The target is [ribosomal protein bS18]-alanine N-acetyltransferase from Alphaproteobacteria.

Target sequence: MVNVYPFNIDTAPYAALERIHGLCFTESWDEDTFEAMLTVYGTYGVAITINEALEGFVLYRQPFDDAEILTICVNPKKENQGYGSRLIKSMLHYLKKPGKCFLEVSPKNTYAVKLYEKFHFKIIHTRKDYYEIGLDAYVMMRDI

Starting nanobody (numbered sequentially, without an antibody scheme): EVQLVESGGGLVQAGGSLRLSCVASGIGQLGNFTAWYRQPPGNERDWVATITLVSAEEADSVKGRFTVSRDNAKNTLYLQMNSLEPEDTATYYCWDIRRNIWGQGTLVTVSS

The predicted pose of the binder on its target:
């Protein structure tokens, strides 16, 4: 049974967020990092569970009109089953309109880049050497 | 590898101003999700200010007096501190939240 639900600092499944983020990223975030991010005003998440197990999430902010995606993770073993799309669709539904939604992503994260492009995010800027010398970041944006 | 270095601390009289800087050294740039925290003597770290792609926010206790900003060309995070009070005495740390990297801190002492 697939469920998609929002969370905040008080309801976040911290241990599961850390676990899934660790499956997706070499430089992953621990529970304290997620708590610190969720402490910042206007920070929320959307989780996707399969049979009550967390299998993906998106973490985002919208303190005022503009929003930013902080990270998106789907368990790598569950990719290409529409879960990333459900997460982004649900997040976009929660955003206040009008505004702009931003994110930064490595060109090497091809799963996330393709997902963002599917939801009409476009590359608006490239931050040179953002991750390290020779490893840039895309800044992507869409209208809300 | 990546190190954050704070500077600009020192002794200042109440009512004075200081500007703190935080620079990233090593490989890469300071992240877009960065914050200032402070640790008063004998106390835990308190949030001071955060800056992201879409907003800059300061804690209620310093709102109107402190302003966080970022200069991407200089890869530098700033904290402008005005109307300083003795209660602002603390070691100030910058934090690159996404990388979970803290600086070594810079001491600010506000005398009455």
């Amino acid at each position: 049974m697939v469920n998609v639900y929002p969370f905040n600092i008080d309801t976040a499944p911290y241990a599961a967020l850390e676990r899934i983020h660790g499956l997706c990223f070499t430089e992953s975030w621990d529970e304290d990092t997620f708590e610190a991010m969720l402490t910042v005003y206007g920070t929320y998440g959307v989780a996707i569970t399969i049979n009550e197990a967390l299998e993906g999430f998106v973490l985002y902010r919208q303190p005022f009109d503009d929003a930013e995606i902080l990270t998106i993770c789907v368990n790598p073993k569950k990719e290409n089953q529409g879960y990333g799309s459900r997460l982004i669709k649900s997040m976009l539904h929660y955003l206040k309109k009008p505004g702009k939604c931003f994110l930064e992503v490595s060109p090497k994260n091809t799963y996330a880049v393709k997902l963002y492009e599917k939801f009409h995010f476009k590359i608006i800027h490239t931050r040179k050497d953002y991750y390290e010398i020779g490893l840039d970041a895309y800044v992507m944006m869409r209208d809300i | 590898e990546v190190q954050l270095v704070e500077s600009g601390g020192g002794l200042v009289q109440a009512g004075g101003s200081l500007r703190l800087s935080c620079v990233a050294s090593g490989i890469g740039q300071l992240g877009n999700f960065t914050a200032w925290y402070r640790q008063p003597p004998g106390n835990e770290r308190d949030w001071v200010a955060t800056i992201t792609l879409v907003s800059a926010e300061e804690a209620d206790s310093v709102k109107g007096r402190f302003t966080v900003s970022r200069d991407n060309a200089k890869n530098t995070l700033y904290l402008q501190m005005n109307s300083l009070e003795p209660e602002d005495t603390a070691t100030y740390y910058c934090w690159d939240i996404r990388r979970n990297i803290w600086g070594q801190g810079t001491l600010v002492t506000v005398s009455s």

All structures and outcomes here are computational predictions about the binding interface, and none has been measured.

## Variant 1: Thr52 and Ser55

With lysine in place of Thr52 and valine in place of Ser55, both in CDR2, the nanobody is predicted to be a severely compromised binder. Both original residues hydrogen-bond to target Arg61, and Thr52 also to target Glu68. Lysine may crowd and repel that arginine, but the variant has no reliable docked structure, and neither substitution can be blamed individually.

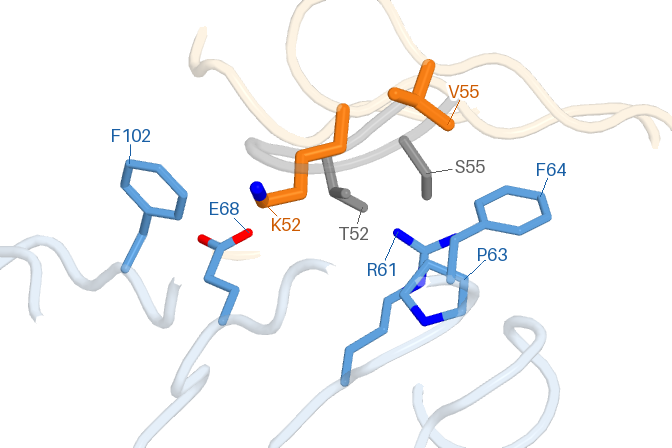
Lysine in place of Thr52 and valine in place of Ser55, with old side chains gray, new ones orange, and target residues, including Arg61, Phe64 and Glu68, blue. The close-ups each come from a single predicted structure, whose polar contacts are dashed; the text counts only contacts that most of the models share.

## Variant 2: Arg98

With phenylalanine in place of Arg98 in CDR3, affinity is expected to decrease. The ring still lies against target Trp29, Met37 and Leu70, but cannot reproduce arginine's hydrogen bonds to the target backbone at Ile69 and Leu70. Apparently nothing in this variant repays that loss.

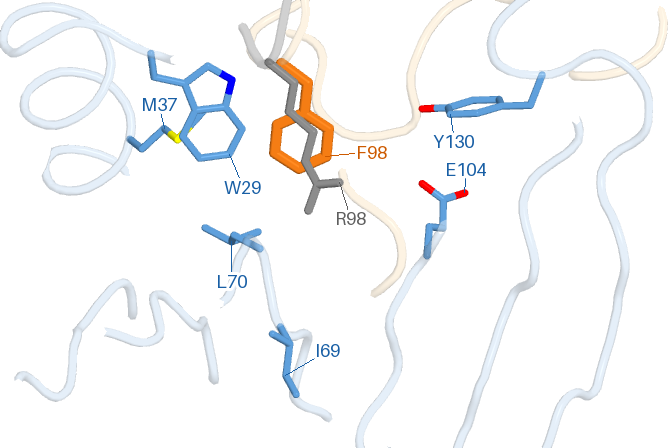
Phenylalanine in place of Arg98, with target Trp29, Met37, Ile69 and Leu70.

## Variant 3: Leu53 and Arg99

The thing to know about isoleucine in place of Leu53 (CDR2) with glutamate in place of Arg99 (CDR3) is that they weaken the predicted interaction. Isoleucine stays against target Glu104 and trades Leu103 for Phe102. Glutamate loses the hydrogen bond to the backbone of target Tyr130 and finds no lasting partner, although either substitution could contribute.

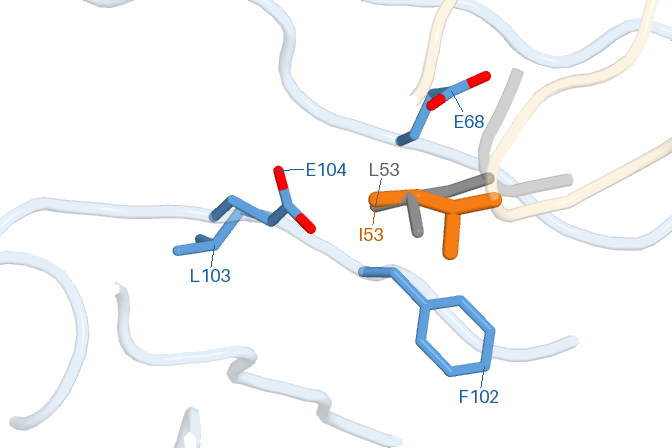
Isoleucine in place of Leu53, with target Phe102, Leu103 and Glu104.

## Variant 4: Phe33 and Arg98

If you put tyrosine in place of Phe33 (CDR1) and phenylalanine in place of Arg98, modelled binding is compromised. Tyrosine keeps target Met37 and Leu70 but loses Val40 and Arg61, while binder position 98 gives up its side-chain hydrogen bonds and target Met37. New contacts from binder Thr52, Leu53 and Trp95 do not seem to compensate.

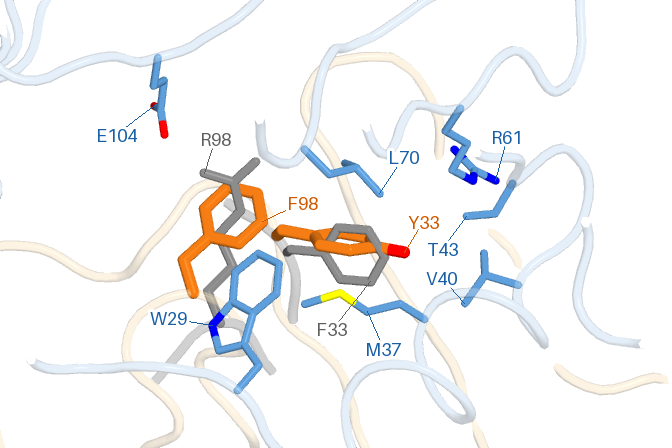
Tyrosine in place of Phe33 and phenylalanine in place of Arg98, with target Trp29, Met37, Val40 and Leu70.

## Variant 5: Thr52

Flag on arginine in place of Thr52: a large predicted affinity loss. As in variant 1, no dependable binding arrangement emerges. Threonine bridges target Arg61 and Glu68 with a small hydroxyl-bearing side chain, and a long, positive one probably cannot fit there.

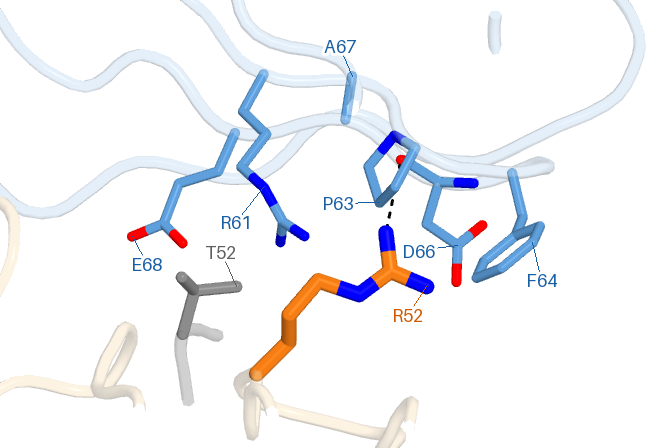
Arginine in place of Thr52, with target Arg61, Asp66 and Glu68.

## Variant 6: Ile97

The variant with phenylalanine in place of Ile97 in CDR3 is modelled as a poorer binder. Isoleucine touches target Met37, and the ring additionally reaches Trp29 and Leu70. However, binder Arg98 loses its backbone hydrogen bond and packing with that tryptophan, suggesting that the extra bulk displaces a useful neighbour.

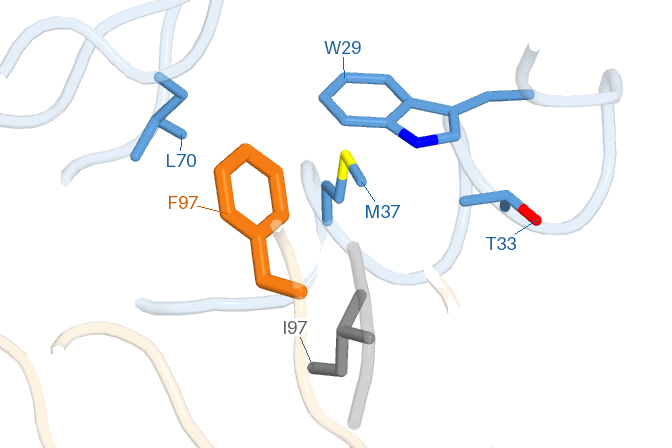
Phenylalanine in place of Ile97, with target Trp29, Met37 and Leu70.

## Variant 7: Gly28 and Phe33

Given serine in place of Gly28 and tyrosine in place of Phe33, both in CDR1, predicted affinity roughly stays put. Position 28 only grazes the target either way. Tyrosine keeps target Arg61 and Leu70 but loses Met37 and Val40, and packing on target Tyr130 passes from binder Gln29 to Arg99. These contacts do not clearly explain the tie, and neither substitution is kept.

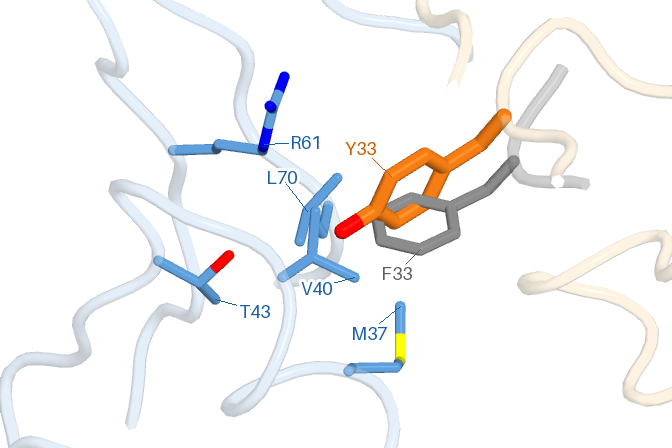
Tyrosine in place of Phe33, with target Met37, Val40, Arg61 and Leu70.

## Variant 8: Asn32

What matters about phenylalanine in place of Asn32 in CDR1 is that it weakens the computed interaction. Hydrogen bonds to target Glu104 and Arg127 give way to packing against those residues and Tyr130. A bulky, nonpolar ring is plausibly a poor match for this charged patch.

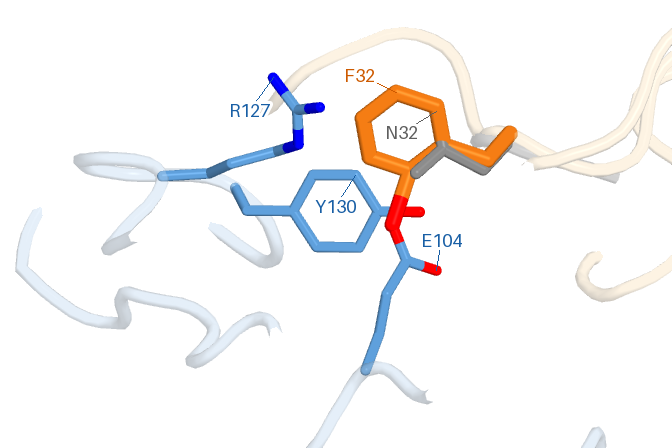
Phenylalanine in place of Asn32, with target Glu104, Arg127 and Tyr130.

## Variant 9: Gly31 and Arg99

If alanine goes in place of Gly31 (CDR1) and asparagine in place of Arg99, predicted binding is badly compromised. Alanine, like glycine, only brushes target Tyr130. The shorter asparagine loses the hydrogen bond to that residue's backbone, and binder Arg98 comes off target Met37. This echoes variant 3, though the contacts leave the size of the drop unexplained.

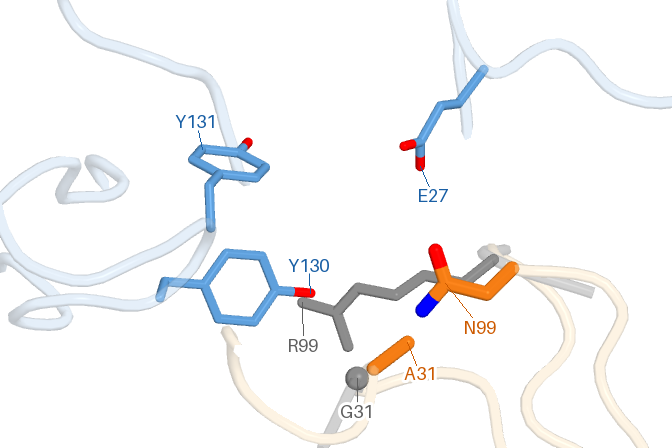
Alanine in place of Gly31 and asparagine in place of Arg99, with target Glu27, Tyr130 and Tyr131.

## Variant 10: Asn32

Flag on glutamine in place of Asn32: little or no change in predicted affinity. Glutamine makes the same contacts as phenylalanine in variant 8, likewise losing the hydrogen bonds to target Glu104 and Arg127. Those bonds therefore look dispensable, and the ring's problem is more likely its bulk or lack of polarity. The parent sequence keeps asparagine.

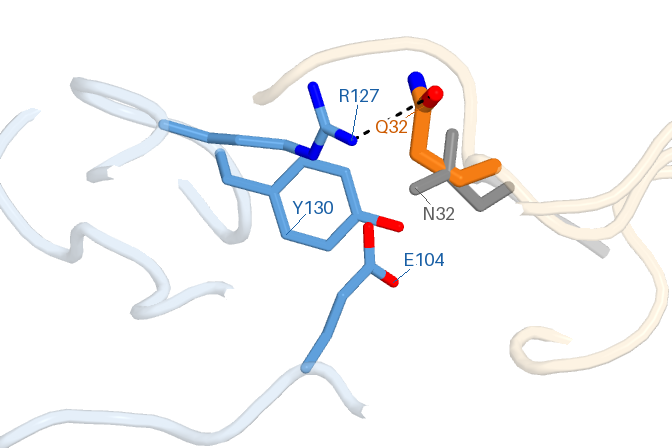
Glutamine in place of Asn32, with target Glu104, Arg127 and Tyr130.

## Variant 11: Asn32 and Ser55

With serine in place of Asn32 and histidine in place of Ser55, the variant is predicted to behave as a weaker binder. Binder Ser32 hydrogen-bonds to target Glu104 and Tyr130, but target Arg127 loses its bonds to binder positions 29 and 32. Histidine rests on target Pro63 and Phe64 without serine's bond to Arg61. The cost could arise at either site.

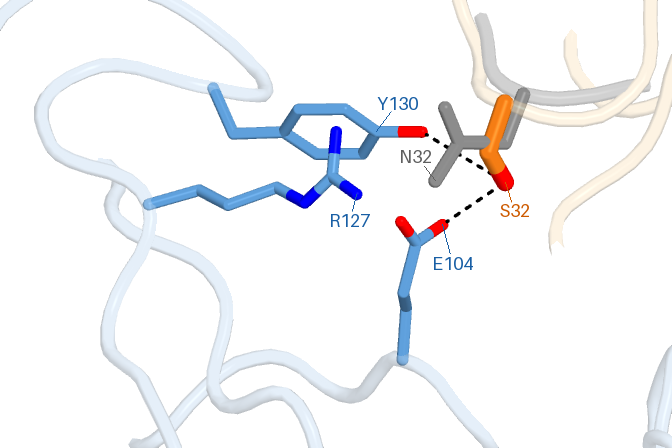
Serine in place of Asn32, with target Glu104, Arg127 and Tyr130.

## Variant 12: Ile97 and Arg98

With alanine in place of Ile97 and phenylalanine in place of Arg98, affinity is expected to increase. Alanine largely withdraws from target Met37, while phenylalanine lies against target Trp29 and Leu70. Binder Gln29 lets go of target Tyr130, but framework residues Tyr37 and Trp47 now reach target Ala36 and Val40, respectively.

Since Phe98 alone fares worse in variant 2, Ala97 makes the difference here, perhaps by giving the ring room to settle. Both substitutions enter the parent sequence.

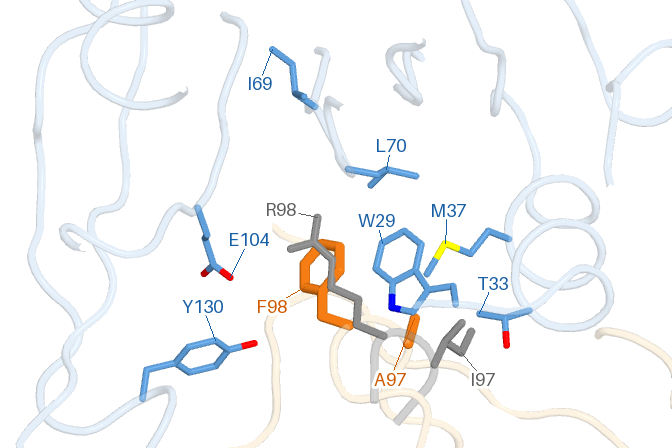
Alanine in place of Ile97 and phenylalanine in place of Arg98, with target Trp29, Met37 and Leu70.

## Variant 13: Asn32 and Trp95

The point about tyrosine in place of Asn32 with threonine in place of Trp95 (CDR3) is that they greatly weaken the modelled interaction. Tyrosine touches target Glu104 without asparagine's hydrogen bonds, and threonine abandons tryptophan's packing on target helix residues Ala36 and Met37. A ring in the charged patch and an uncovered helix may both hurt.

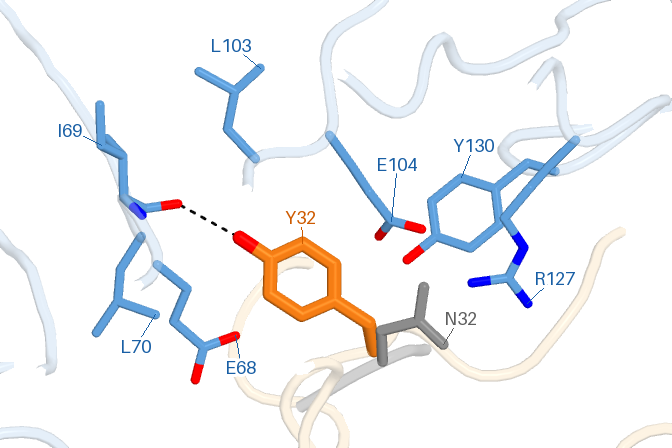
Tyrosine in place of Asn32, with target Glu68, Glu104, Arg127 and Tyr130.

## Variant 14: Ser55 and Asn100

If you use glutamine in place of Ser55 and histidine in place of Asn100 (CDR3), predicted binding suffers heavily. Glutamine adds target Pro63 to the Phe64 contact, and histidine keeps the hydrogen bond to target Thr33 but not the packing. Binder Phe33 and Glu57 also lose packing along target Arg61 to Phe64, so the damage may be partly indirect.

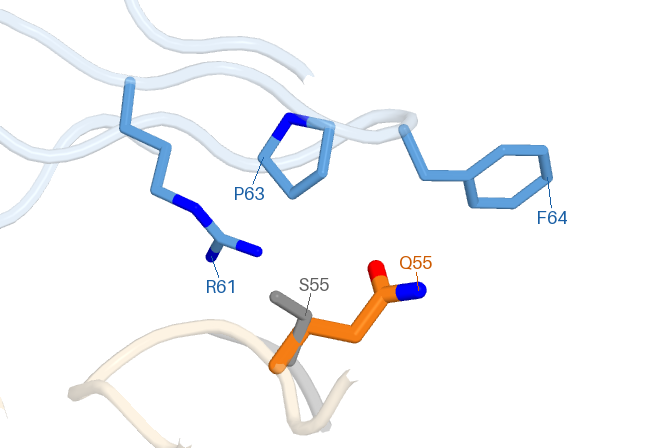
Glutamine in place of Ser55, with target Arg61, Pro63 and Phe64.

## Variant 15: Phe98

Flag on glycine in place of Phe98: a predicted affinity loss. The backbone hydrogen bond to target Trp29 survives, but packing against Trp29 and Leu70 disappears with the ring. This hydrophobic patch seems to need a substantial side chain over it.

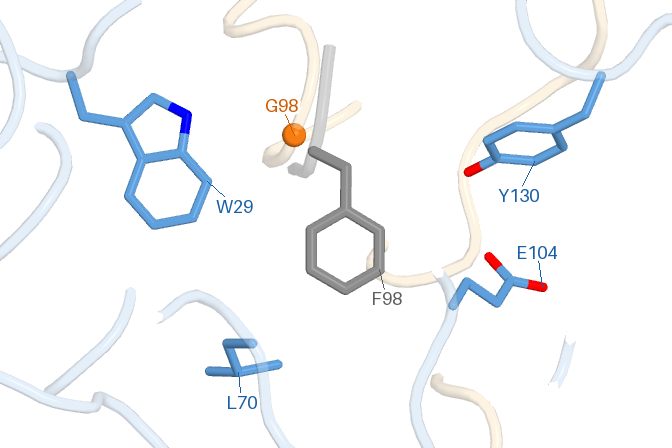
Glycine in place of Phe98, with target Trp29 and Leu70.

## Variant 16: Ala97

The variant with valine in place of Ala97 is computed to be a much poorer binder. Valine restores packing on target Met37, while binder Trp47 loses target Val40. That exchange hardly explains so large a drop, but the result fits the idea that position 97 has little room beside Phe98.

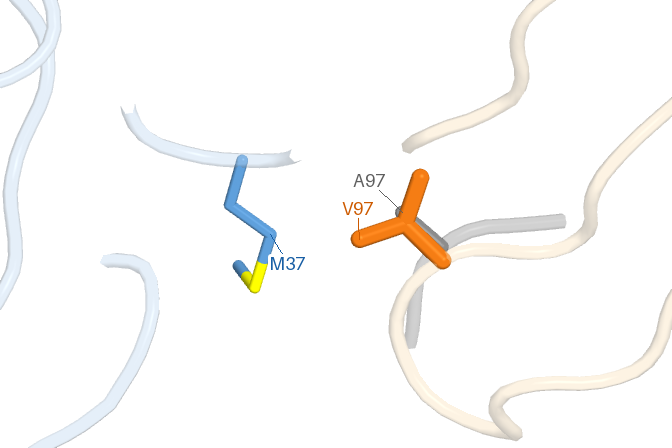
Valine in place of Ala97, with target Met37.

## Variant 17: Gly31

With arginine in place of Gly31, predicted affinity increases. Where glycine scarcely reaches the target, arginine hydrogen-bonds to target Tyr130 and lies against both it and Tyr131, as suits a flat, positive group near aromatic rings. Binder Ile27 and Gln29 gain backbone hydrogen bonds to target Ile133 and Tyr130, respectively. This grip on the loop apparently outweighs losing the framework contacts from variant 12, and Arg31 joins the parent sequence.

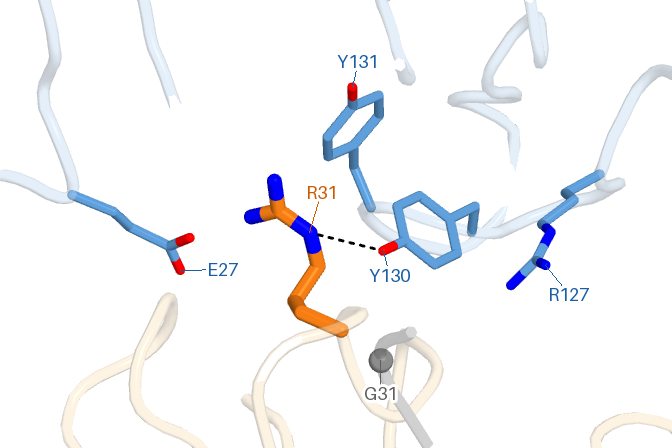
Arginine in place of Gly31, with target Glu27, Arg127, Tyr130 and Tyr131.

## Variant 18: Leu53 and Ser55

The thing to know about asparagine in place of Leu53 with arginine in place of Ser55 is that they strengthen the predicted interaction. Asparagine exchanges leucine's contacts with target Glu68 and Phe102 for a hydrogen bond to Glu104, while binder Asn32 switches from target Glu104 and Arg127 to Glu68. Arginine bonds to target Arg61 through its own backbone and stretches over Pro63 and Phe64, and binder Glu57 gains target Val40 and Tyr41.

Giving each glutamate an amide partner may help, as may the wider packing, but the effects cannot be separated. Both substitutions are kept.

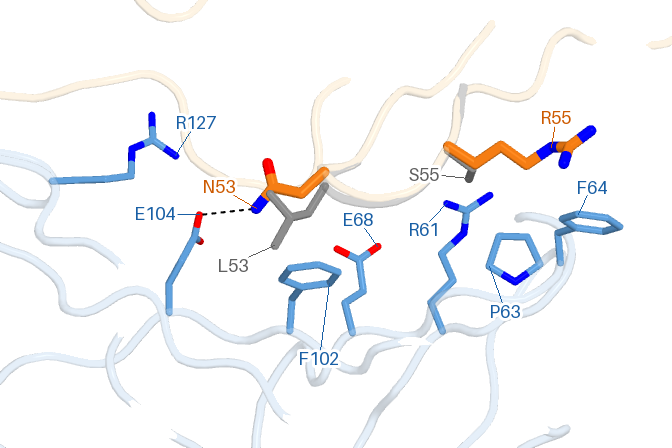
Asparagine in place of Leu53 and arginine in place of Ser55, with target Arg61, Pro63, Phe64, Glu68 and Glu104.

## What this target wants

The best design overall is variant 18, which carries Arg31, Asn53, Arg55, Ala97 and Phe98. Its interface is confidently modelled, and it is predicted to bind far better than the starting nanobody.

Final sequence: EVQLVESGGGLVQAGGSLRLSCVASGIGQLRNFTAWYRQPPGNERDWVATITNVRAEEADSVKGRFTVSRDNAKNTLYLQMNSLEPEDTATYYCWDAFRNIWGQGTLVTVSS

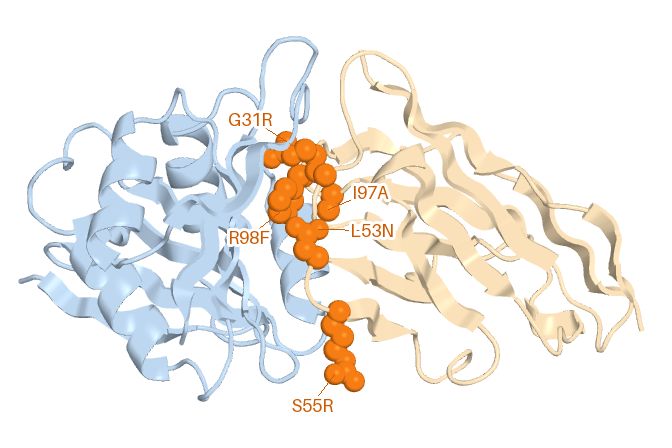
The final complex, with the target pale blue, the binder pale orange and side chains that differ from the start as orange spheres.

Along the target loop from Lys128 to Ile133, the predictions favor backbone pairing by binder Ile27 and Gln29, with arginines at positions 31 and 99 engaging target Tyr130 and Tyr131. Over target Trp29, Leu70 and the helix around Met37, they favor aromatic binder residues at 33, 95 and 98, with Phe98 paying off only alongside a small alanine at 97.

Around target Arg61, Glu68 and Glu104, they favor compact polar binder residues at 32, 52 and 53, plus the salt bridge from binder Glu57 to Arg61. Binder Arg55 covers target Pro63 and Phe64, though it and Asn53 are supported only as a pair.

The predictions argue against long positive side chains at binder position 52, aromatic rings at 32, extra bulk at 97 and glycine at 98. Replacing binder Trp95 or Arg99 also looks risky, although that evidence comes only from paired substitutions.